The starting design is a 114-residue nanobody, modelled against a mostly helical patch of a DUF465 domain-containing protein from Roseovarius. Every structure and outcome here is computed, and none has been measured.

Target: MSQLPKEFYDEFPDHADQIKKLEAENPDFRAKALRYHELQRAAHRAEMDEEPQSQEADVEMMKERDTMRDELMRHIMI

Starting nanobody: QVQLVESGGGLVQAGGSLRLSCAASGSVSGIKGSGWYRQAPGKQRELVAAINSEGSTLYADSVKGRFTLSRDNAKNTVYLQMNSLKPEDTAVYYCNVAKEADYWGQGTQVTVSS

Here is the predicted structure of the unmutated complex.
Amino acid sequence: MSQLPKEFYDEFPDHADQIKKLEAENPDFRAKALRYHELQRAAHRAEMDEEPQSQEADVEMMKERDTMRDELMRHIMI
Amino acid sequence: QVQLVESGGGLVQAGGSLRLSCAASGSVSGIKGSGWYRQAPGKQRELVAAINSEGSTLYADSVKGRFTLSRDNAKNTVYLQMNSLKPEDTAVYYCNVAKEADYWGQGTQVTVSS
Repeated sequence: MSQLPKEFYDEFPDHADQIKKLEAENPDFRAKALRYHELQRAAHRAEMDEEPQSQEADVEMMKERDTMRDELMRHIMI
Repeated sequence: QVQLVESGGGLVQAGGSLRLSCAASGSVSGIKGSGWYRQAPGKQRELVAAINSEGSTLYADSVKGRFTLSRDNAKNTVYLQMNSLKPEDTAVYYCNVAKEADYWGQGTQVTVSS
């Protein structure tokens, strides 16, 4: 339905055609890509935020982001 | 269908090495990729290493330079050589094969003591 954000394609610059194919053909890929984008935006806000009590949640969020990135890359390479 | 048999796990001291094997059998033609995932207690399963049909590899950042994925197509087997092991590598390691769906082994425990 909706296209992935440009920022997502910018992170994977050599893979645009494969990403478009996966987005159209694989709903699980599209859901994970959108979740990864949400986590990237949340990580950016946390870097701008100086509230130390969110550190543990930020670490867990960044681990989820990294896990999603790796799974997306596996889909792209296969 | 594809059946996967993992072997090579065990207990090892930090700094040590282990070699995991995953033998595939059954309908092994048309495999698009294979690799290894791991899951520690209370954590989500994460990709460790993957290889596609063309031989290109992908490694999680936490294992780059320490783990090496290789493949023996004649035996339908992939290997994970794990060097410089750390306690944080402790997990159940699962072999994965991607074909029309993801196929999974039963998992093999790797425990790295300090």

Numbering runs sequentially along each chain, not by an antibody scheme. The binder surrounds the target's Arg74, offering a salt bridge from Asp102 in CDR3 and hydrogen bonds from Asn96 in CDR3 and Tyr37 in the framework. In CDR2, Asn52 hydrogen-bonds to the backbone of target Met77, while Leu58 lies across target Met73, Arg74 and Met77. CDR1's Lys32 rests on target Ile78, and the framework's Gln44 and Leu47 meet target Thr67 and Asp70, respectively. Each candidate is built on the best design so far, the baseline, and compared with it.

With A98E, the binder's predicted hold on the target loosens sharply. Ala98, in CDR3, only grazes target Arg74 and Ile78, and the glutamate version has no reliable pose. An acid near an arginine looks attractive on paper, but this spot may not accommodate a longer, charged side chain.

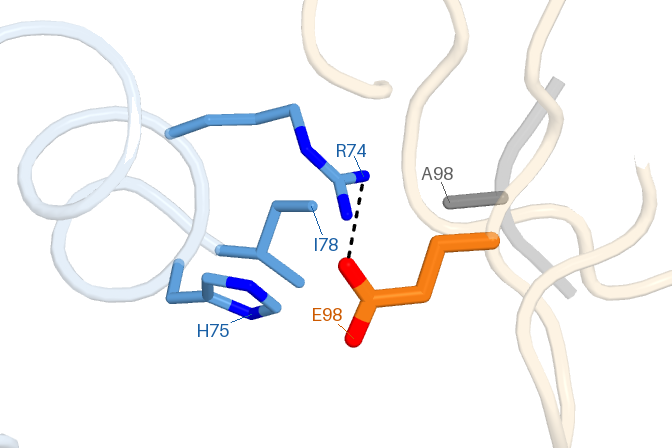
A98E beside target Arg74, His75 and Ile78, with the old side chain gray, the new one orange and target residues blue. Here and below, any dashes link polar atoms that lie close in one sampled model; the text counts only contacts that most of the models share.

Once L58S is introduced, the modelled interaction weakens greatly. Leu58 covers target Met73, Arg74 and Met77, and with serine there the binder cannot be placed with confidence. A small polar group is probably a poor partner for two greasy methionines.

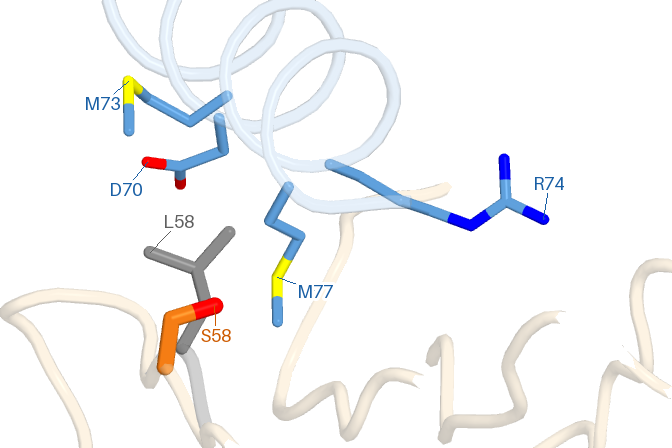
L58S laid onto the earlier pose, with target Asp70, Met73, Arg74 and Met77.

S56L, in CDR2, is predicted to weaken binding severely. Ser56 just brushes target Met77, so leucine might seem a natural way to add contact. No dependable pose emerges, however, and the contacts leave the loss unexplained.

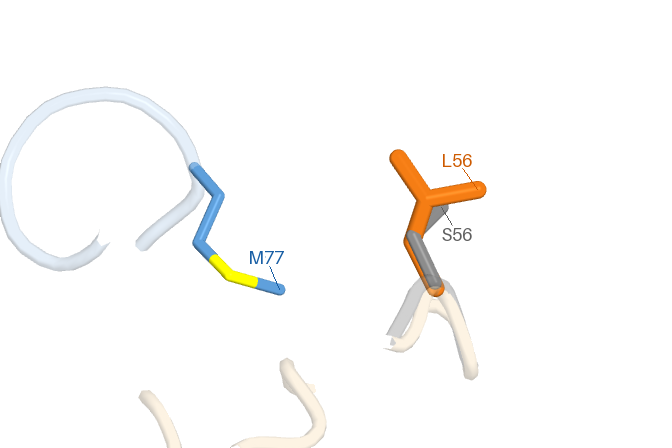
S56L laid onto the earlier pose, near target Met77.

Given A101S, the nanobody will likely bind about as before. Neither alanine nor serine at this CDR3 position keeps steady contact with the target, so the added hydroxyl has no evident partner there. The swap is not kept.

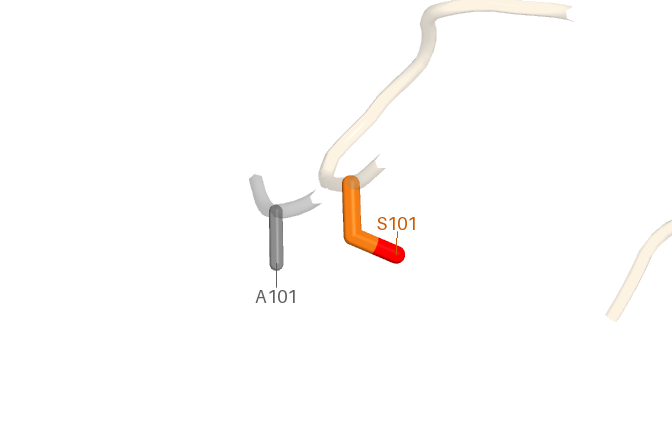
A101S, with no target residue close enough to draw.

Against the baseline, L58F is predicted to make a poorer binder. Leucine's fit against target Met73, Arg74 and Met77 gives way to an uncertain pose, though the penalty is smaller than with serine. Hydrophobicity alone seems insufficient, and a rigid ring may be an awkward shape here.

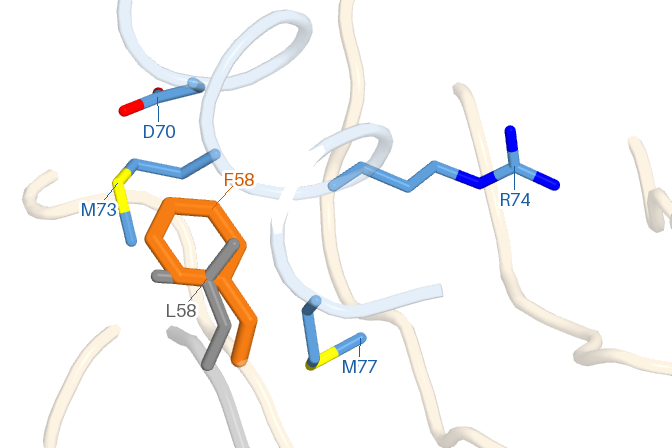
L58F beside target Asp70, Met73, Arg74 and Met77.

With T57I and A98R together, the computed hold becomes far looser. CDR2's Thr57 lightly touches target Met77, Ala98 sits at the edge of target Arg74 and Ile78, and the candidate finds no convincing pose. Placing one arginine near another could cause repulsion, but neither swap is tested alone.

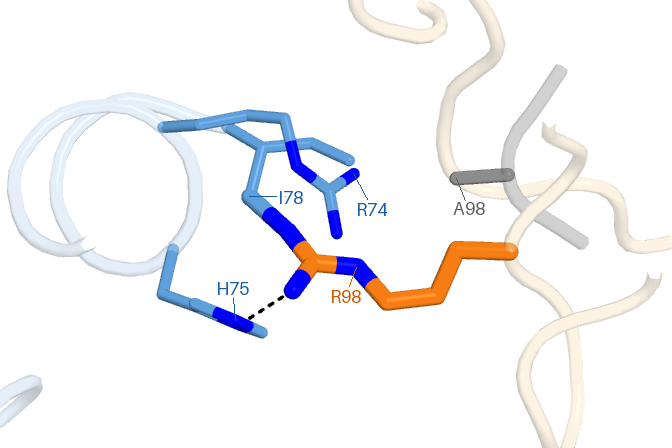
A98R beside target Arg74, His75 and Ile78.

Once A50V and L58V are introduced, the predicted interaction stays much the same. In CDR2, Val50 presses against target Arg74 and Met77, which alanine hardly reaches. Val58 keeps both target methionines but lets go of Arg74. A gain may be offsetting a loss, and the starting design remains the baseline.

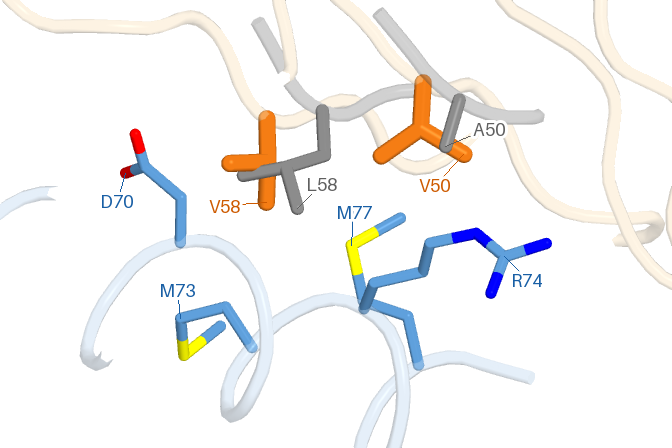
L58V and A50V with target Asp70, Met73, Arg74 and Met77.

The combination of L58V, N96L and D102N greatly weakens predicted binding. Besides shortening Leu58, it removes the side chain that lets Asn96 hydrogen-bond to target Arg74 and the charge behind Asp102's salt bridge. No reliable pose results. Since Val58 is tolerated alongside Val50, suspicion falls on the loss of the arginine's polar partners, though the effects cannot be separated.

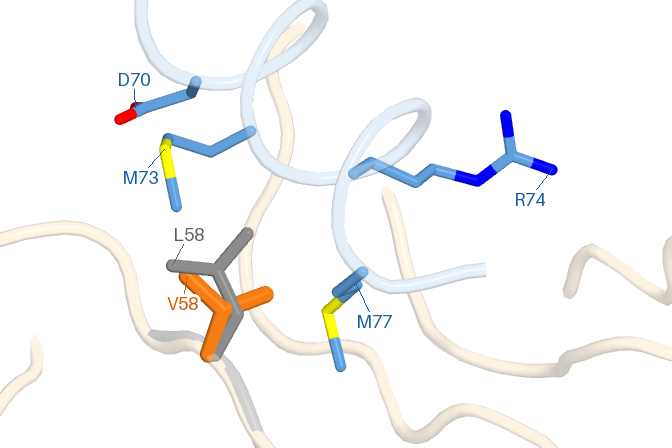
L58V laid onto the earlier pose, with target Asp70, Met73, Arg74 and Met77.

If the binder is given D102E, it is expected to bind better. Both acids form a salt bridge with target Arg74. Glutamate's extra methylene may allow a more comfortable geometry, although the contacts themselves show no difference. This candidate becomes the baseline.

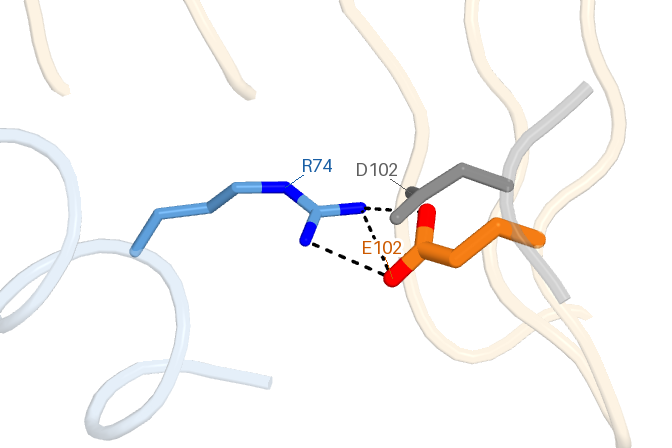
D102E beside target Arg74.

Against that baseline, A50I is predicted to make a better binder. Where alanine only skims target Arg74 and Met77, isoleucine settles against Met77 and Ile78, plausibly filling a hydrophobic gap. The pose also shifts. Binder Gln44 gains packing and a hydrogen bond to the backbone of target Lys63, and the backbone of binder Leu47 bonds to target Asp70. In exchange, binder Tyr37 leaves target Glu71, and Leu47 comes off target Arg74. Ile50 is carried forward.

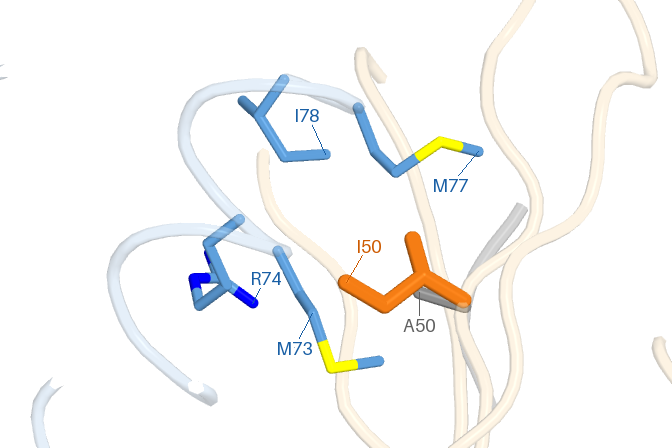
A50I with the old binder laid onto the new pose, near target Met73, Arg74, Met77 and Ile78.

With G33L and L58M, the modelled hold tightens. CDR1's Gly33 scarcely meets target Ile78, whereas leucine reaches Arg74, Met77 and Ile78. Binder Leu58, which now touches target Phe12, Met73 and Met77, becomes a longer, flexible methionine that adds His15 and Ile76. A salt bridge also appears between framework Asp61 and target Arg69. Broader nonpolar coverage probably helps, and both swaps join the baseline without either taking sole credit.

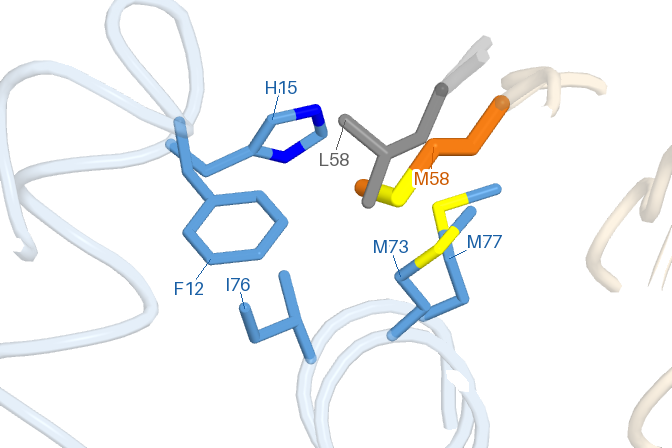
L58M among target Phe12, His15, Met73, Ile76 and Met77.

Once I50A is introduced, the computed interaction weakens dramatically. In the current baseline, Ile50 lies against target Met73 and Met77, while alanine manages only a faint touch on Met77. This single reversal supports the idea that the methionines need hydrophobic bulk opposite them.

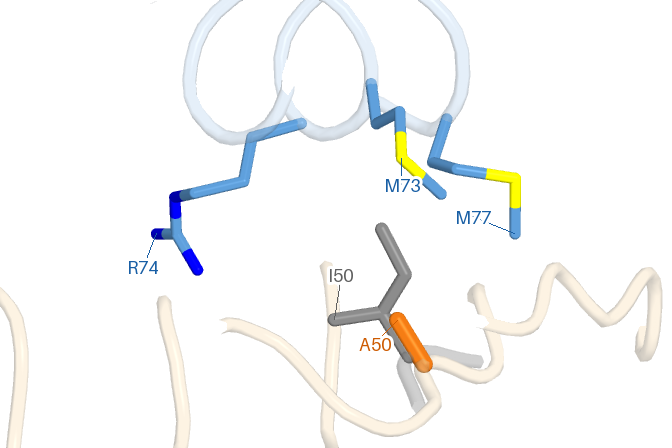
I50A beside target Met73, Arg74 and Met77.

Pairing M58S with A98I cuts predicted binding steeply. Ser58 retains only target Met77 from methionine's broad patch, while Ile98 gains firmer contact with target Ile78. Binder Gln44 also loses its bond to target Lys63, and binder Leu47 parts from target Met73. The earlier L58S result makes serine the likelier cause, without clearing isoleucine.

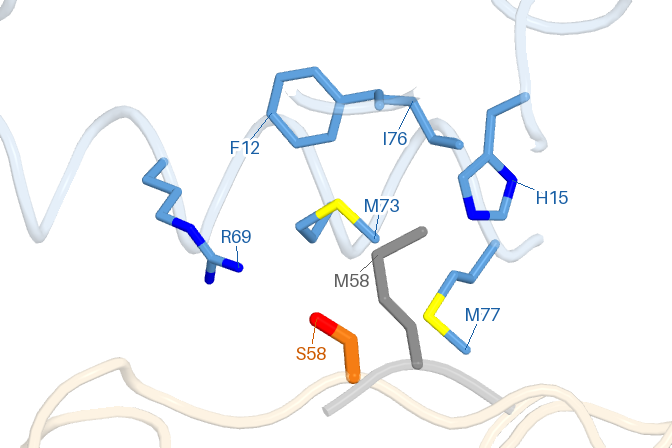
M58S with target Phe12, His15, Arg69, Met73, Ile76 and Met77.

Given L33F, N52D and N96H, the nanobody is expected to bind far worse. These swaps alter Leu33's packing, Asn52's bond to the backbone of target Met77 and Asn96's bond to target Arg74. Aspartate cannot donate a hydrogen bond as asparagine can, and the two rings need more room. Without a trustworthy pose, these remain possible causes only.

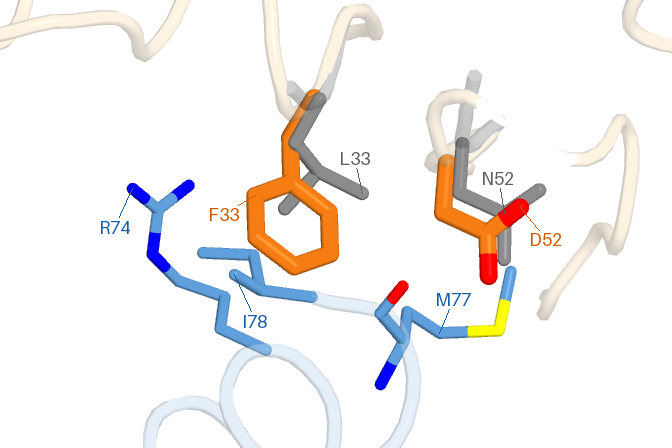
L33F and N52D laid onto the earlier pose, with target Arg74, Met77 and Ile78.

Against the baseline, L33F with M58L is predicted to leave a much poorer binder. Phe33 keeps target Arg74 and Ile78 but loses Met77, and binder Ile50 slips off target Met73. Leu58 touches the same residues as methionine does. That points tentatively to the ring at position 33, although having the same neighbours does not guarantee that leucine fits equally well.

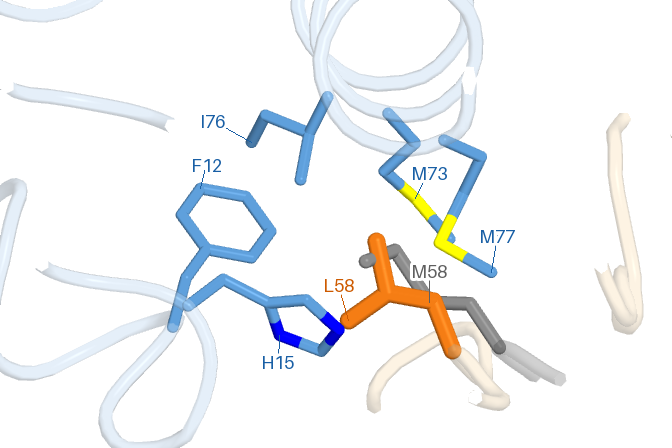
M58L among target Phe12, His15, Met73, Ile76 and Met77.

With A98V, the predicted hold is essentially unchanged. Valine, like alanine, only brushes target Arg74 and Ile78. The position seems to accept a small nonpolar side chain far more readily than a charged one, but the baseline keeps alanine.

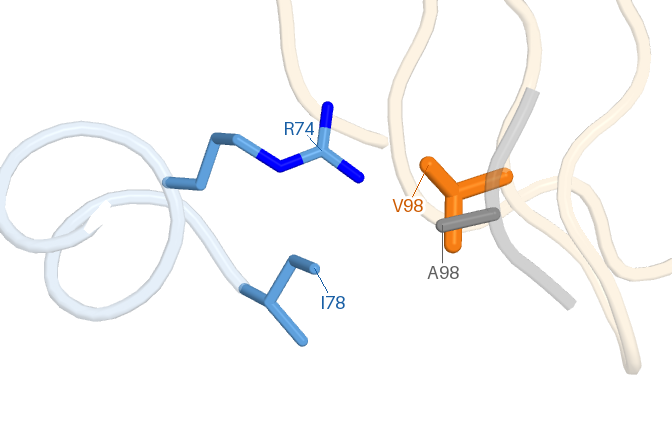
A98V beside target Arg74 and Ile78.

Once V28I is introduced, the modelled interaction persists at about the same strength. This CDR1 position makes no lasting target contact with either side chain, so the extra carbon presumably has nothing to bury itself against. The baseline stands.

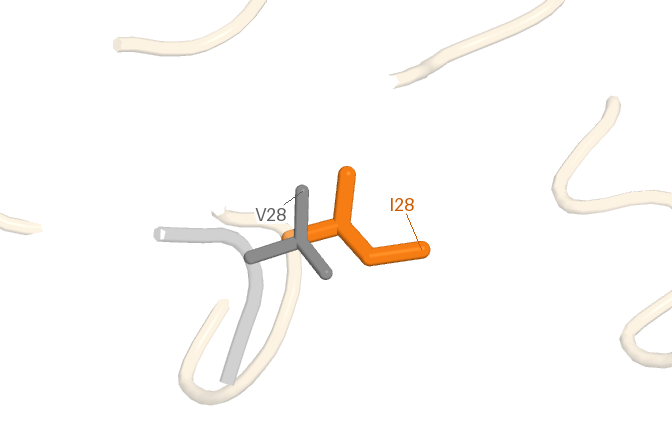
V28I, with no target residue near enough to show.

E54G, in CDR2, leaves predicted binding roughly as it is. Removing a charge and an entire side chain is a big chemical change, but neither residue steadily engages the target. This swap is also left behind.

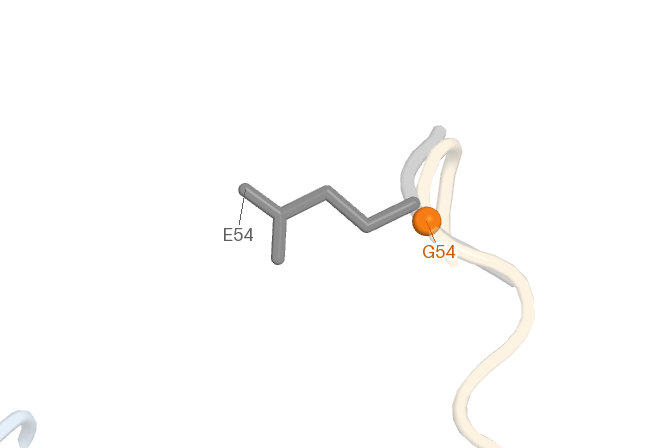
E54G, with no target residue within drawing range.

If the binder is given S56V, A98V and E102D, it is expected to bind better. Val56 rests against target Met77, which serine only grazes. Val98 remains marginal to target Arg74 and Ile78, and Asp102 preserves the salt bridge to Arg74. Val56 is the plausible contributor, since A98V alone is neutral and glutamate earlier outperforms aspartate, but no candidate isolates it. Leucine fares badly at position 56 in the starting design, so compact shape or the changed surroundings may matter. All three swaps are kept.

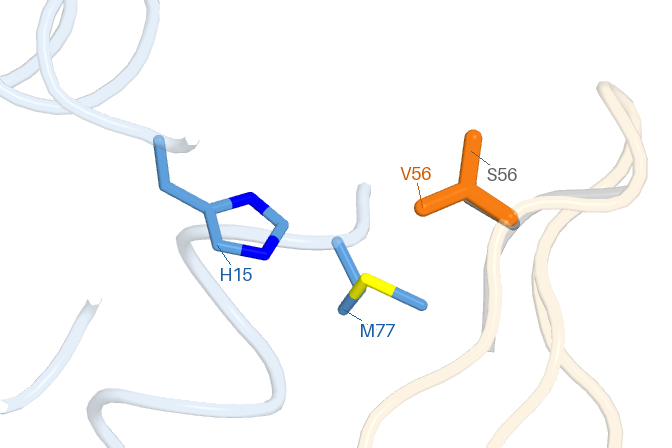
S56V beside target His15 and Met77.

That candidate is the best overall, with a confidently modelled interface and far better predicted binding than the start. Its net changes are G33L, A50I, S56V, L58M and A98V.

Final nanobody: QVQLVESGGGLVQAGGSLRLSCAASGSVSGIKLSGWYRQAPGKQRELVAIINSEGVTMYADSVKGRFTLSRDNAKNTVYLQMNSLKPEDTAVYYCNVVKEADYWGQGTQVTVSS

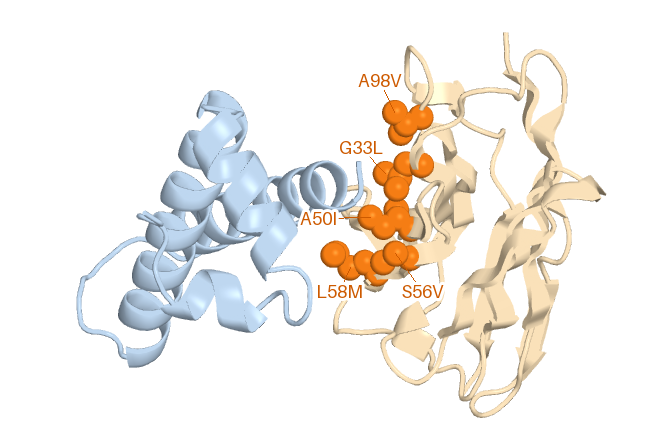
The final complex, with the target pale blue, the binder pale orange and side chains that differ from the start as orange spheres.

The predictions favor a binder that covers the target's Met73, Met77 and Ile78 with well-fitted, nonaromatic hydrophobic side chains. Isoleucine at binder position 50 has the clearest individual support. Leu33, Val56 and Met58 are favored as parts of combinations, with Met58 extending the patch across target Phe12, His15 and Ile76.

They also favor keeping polar partners around target Arg74: binder Tyr37, Asn96 and an acid at 102, either aspartate or glutamate. Binder Asn52, Gln44, Leu47 and Asp61 complete the modelled interface through hydrogen bonds and a salt bridge.

On the binder, the changes to avoid are shrinking position 50 to alanine, putting serine or phenylalanine at 58 and placing a charge at 98. Leucine at 56 and phenylalanine at 33 also warrant caution, while the swaps tried away from the interface, at 28, 54 and 101, make little predicted difference.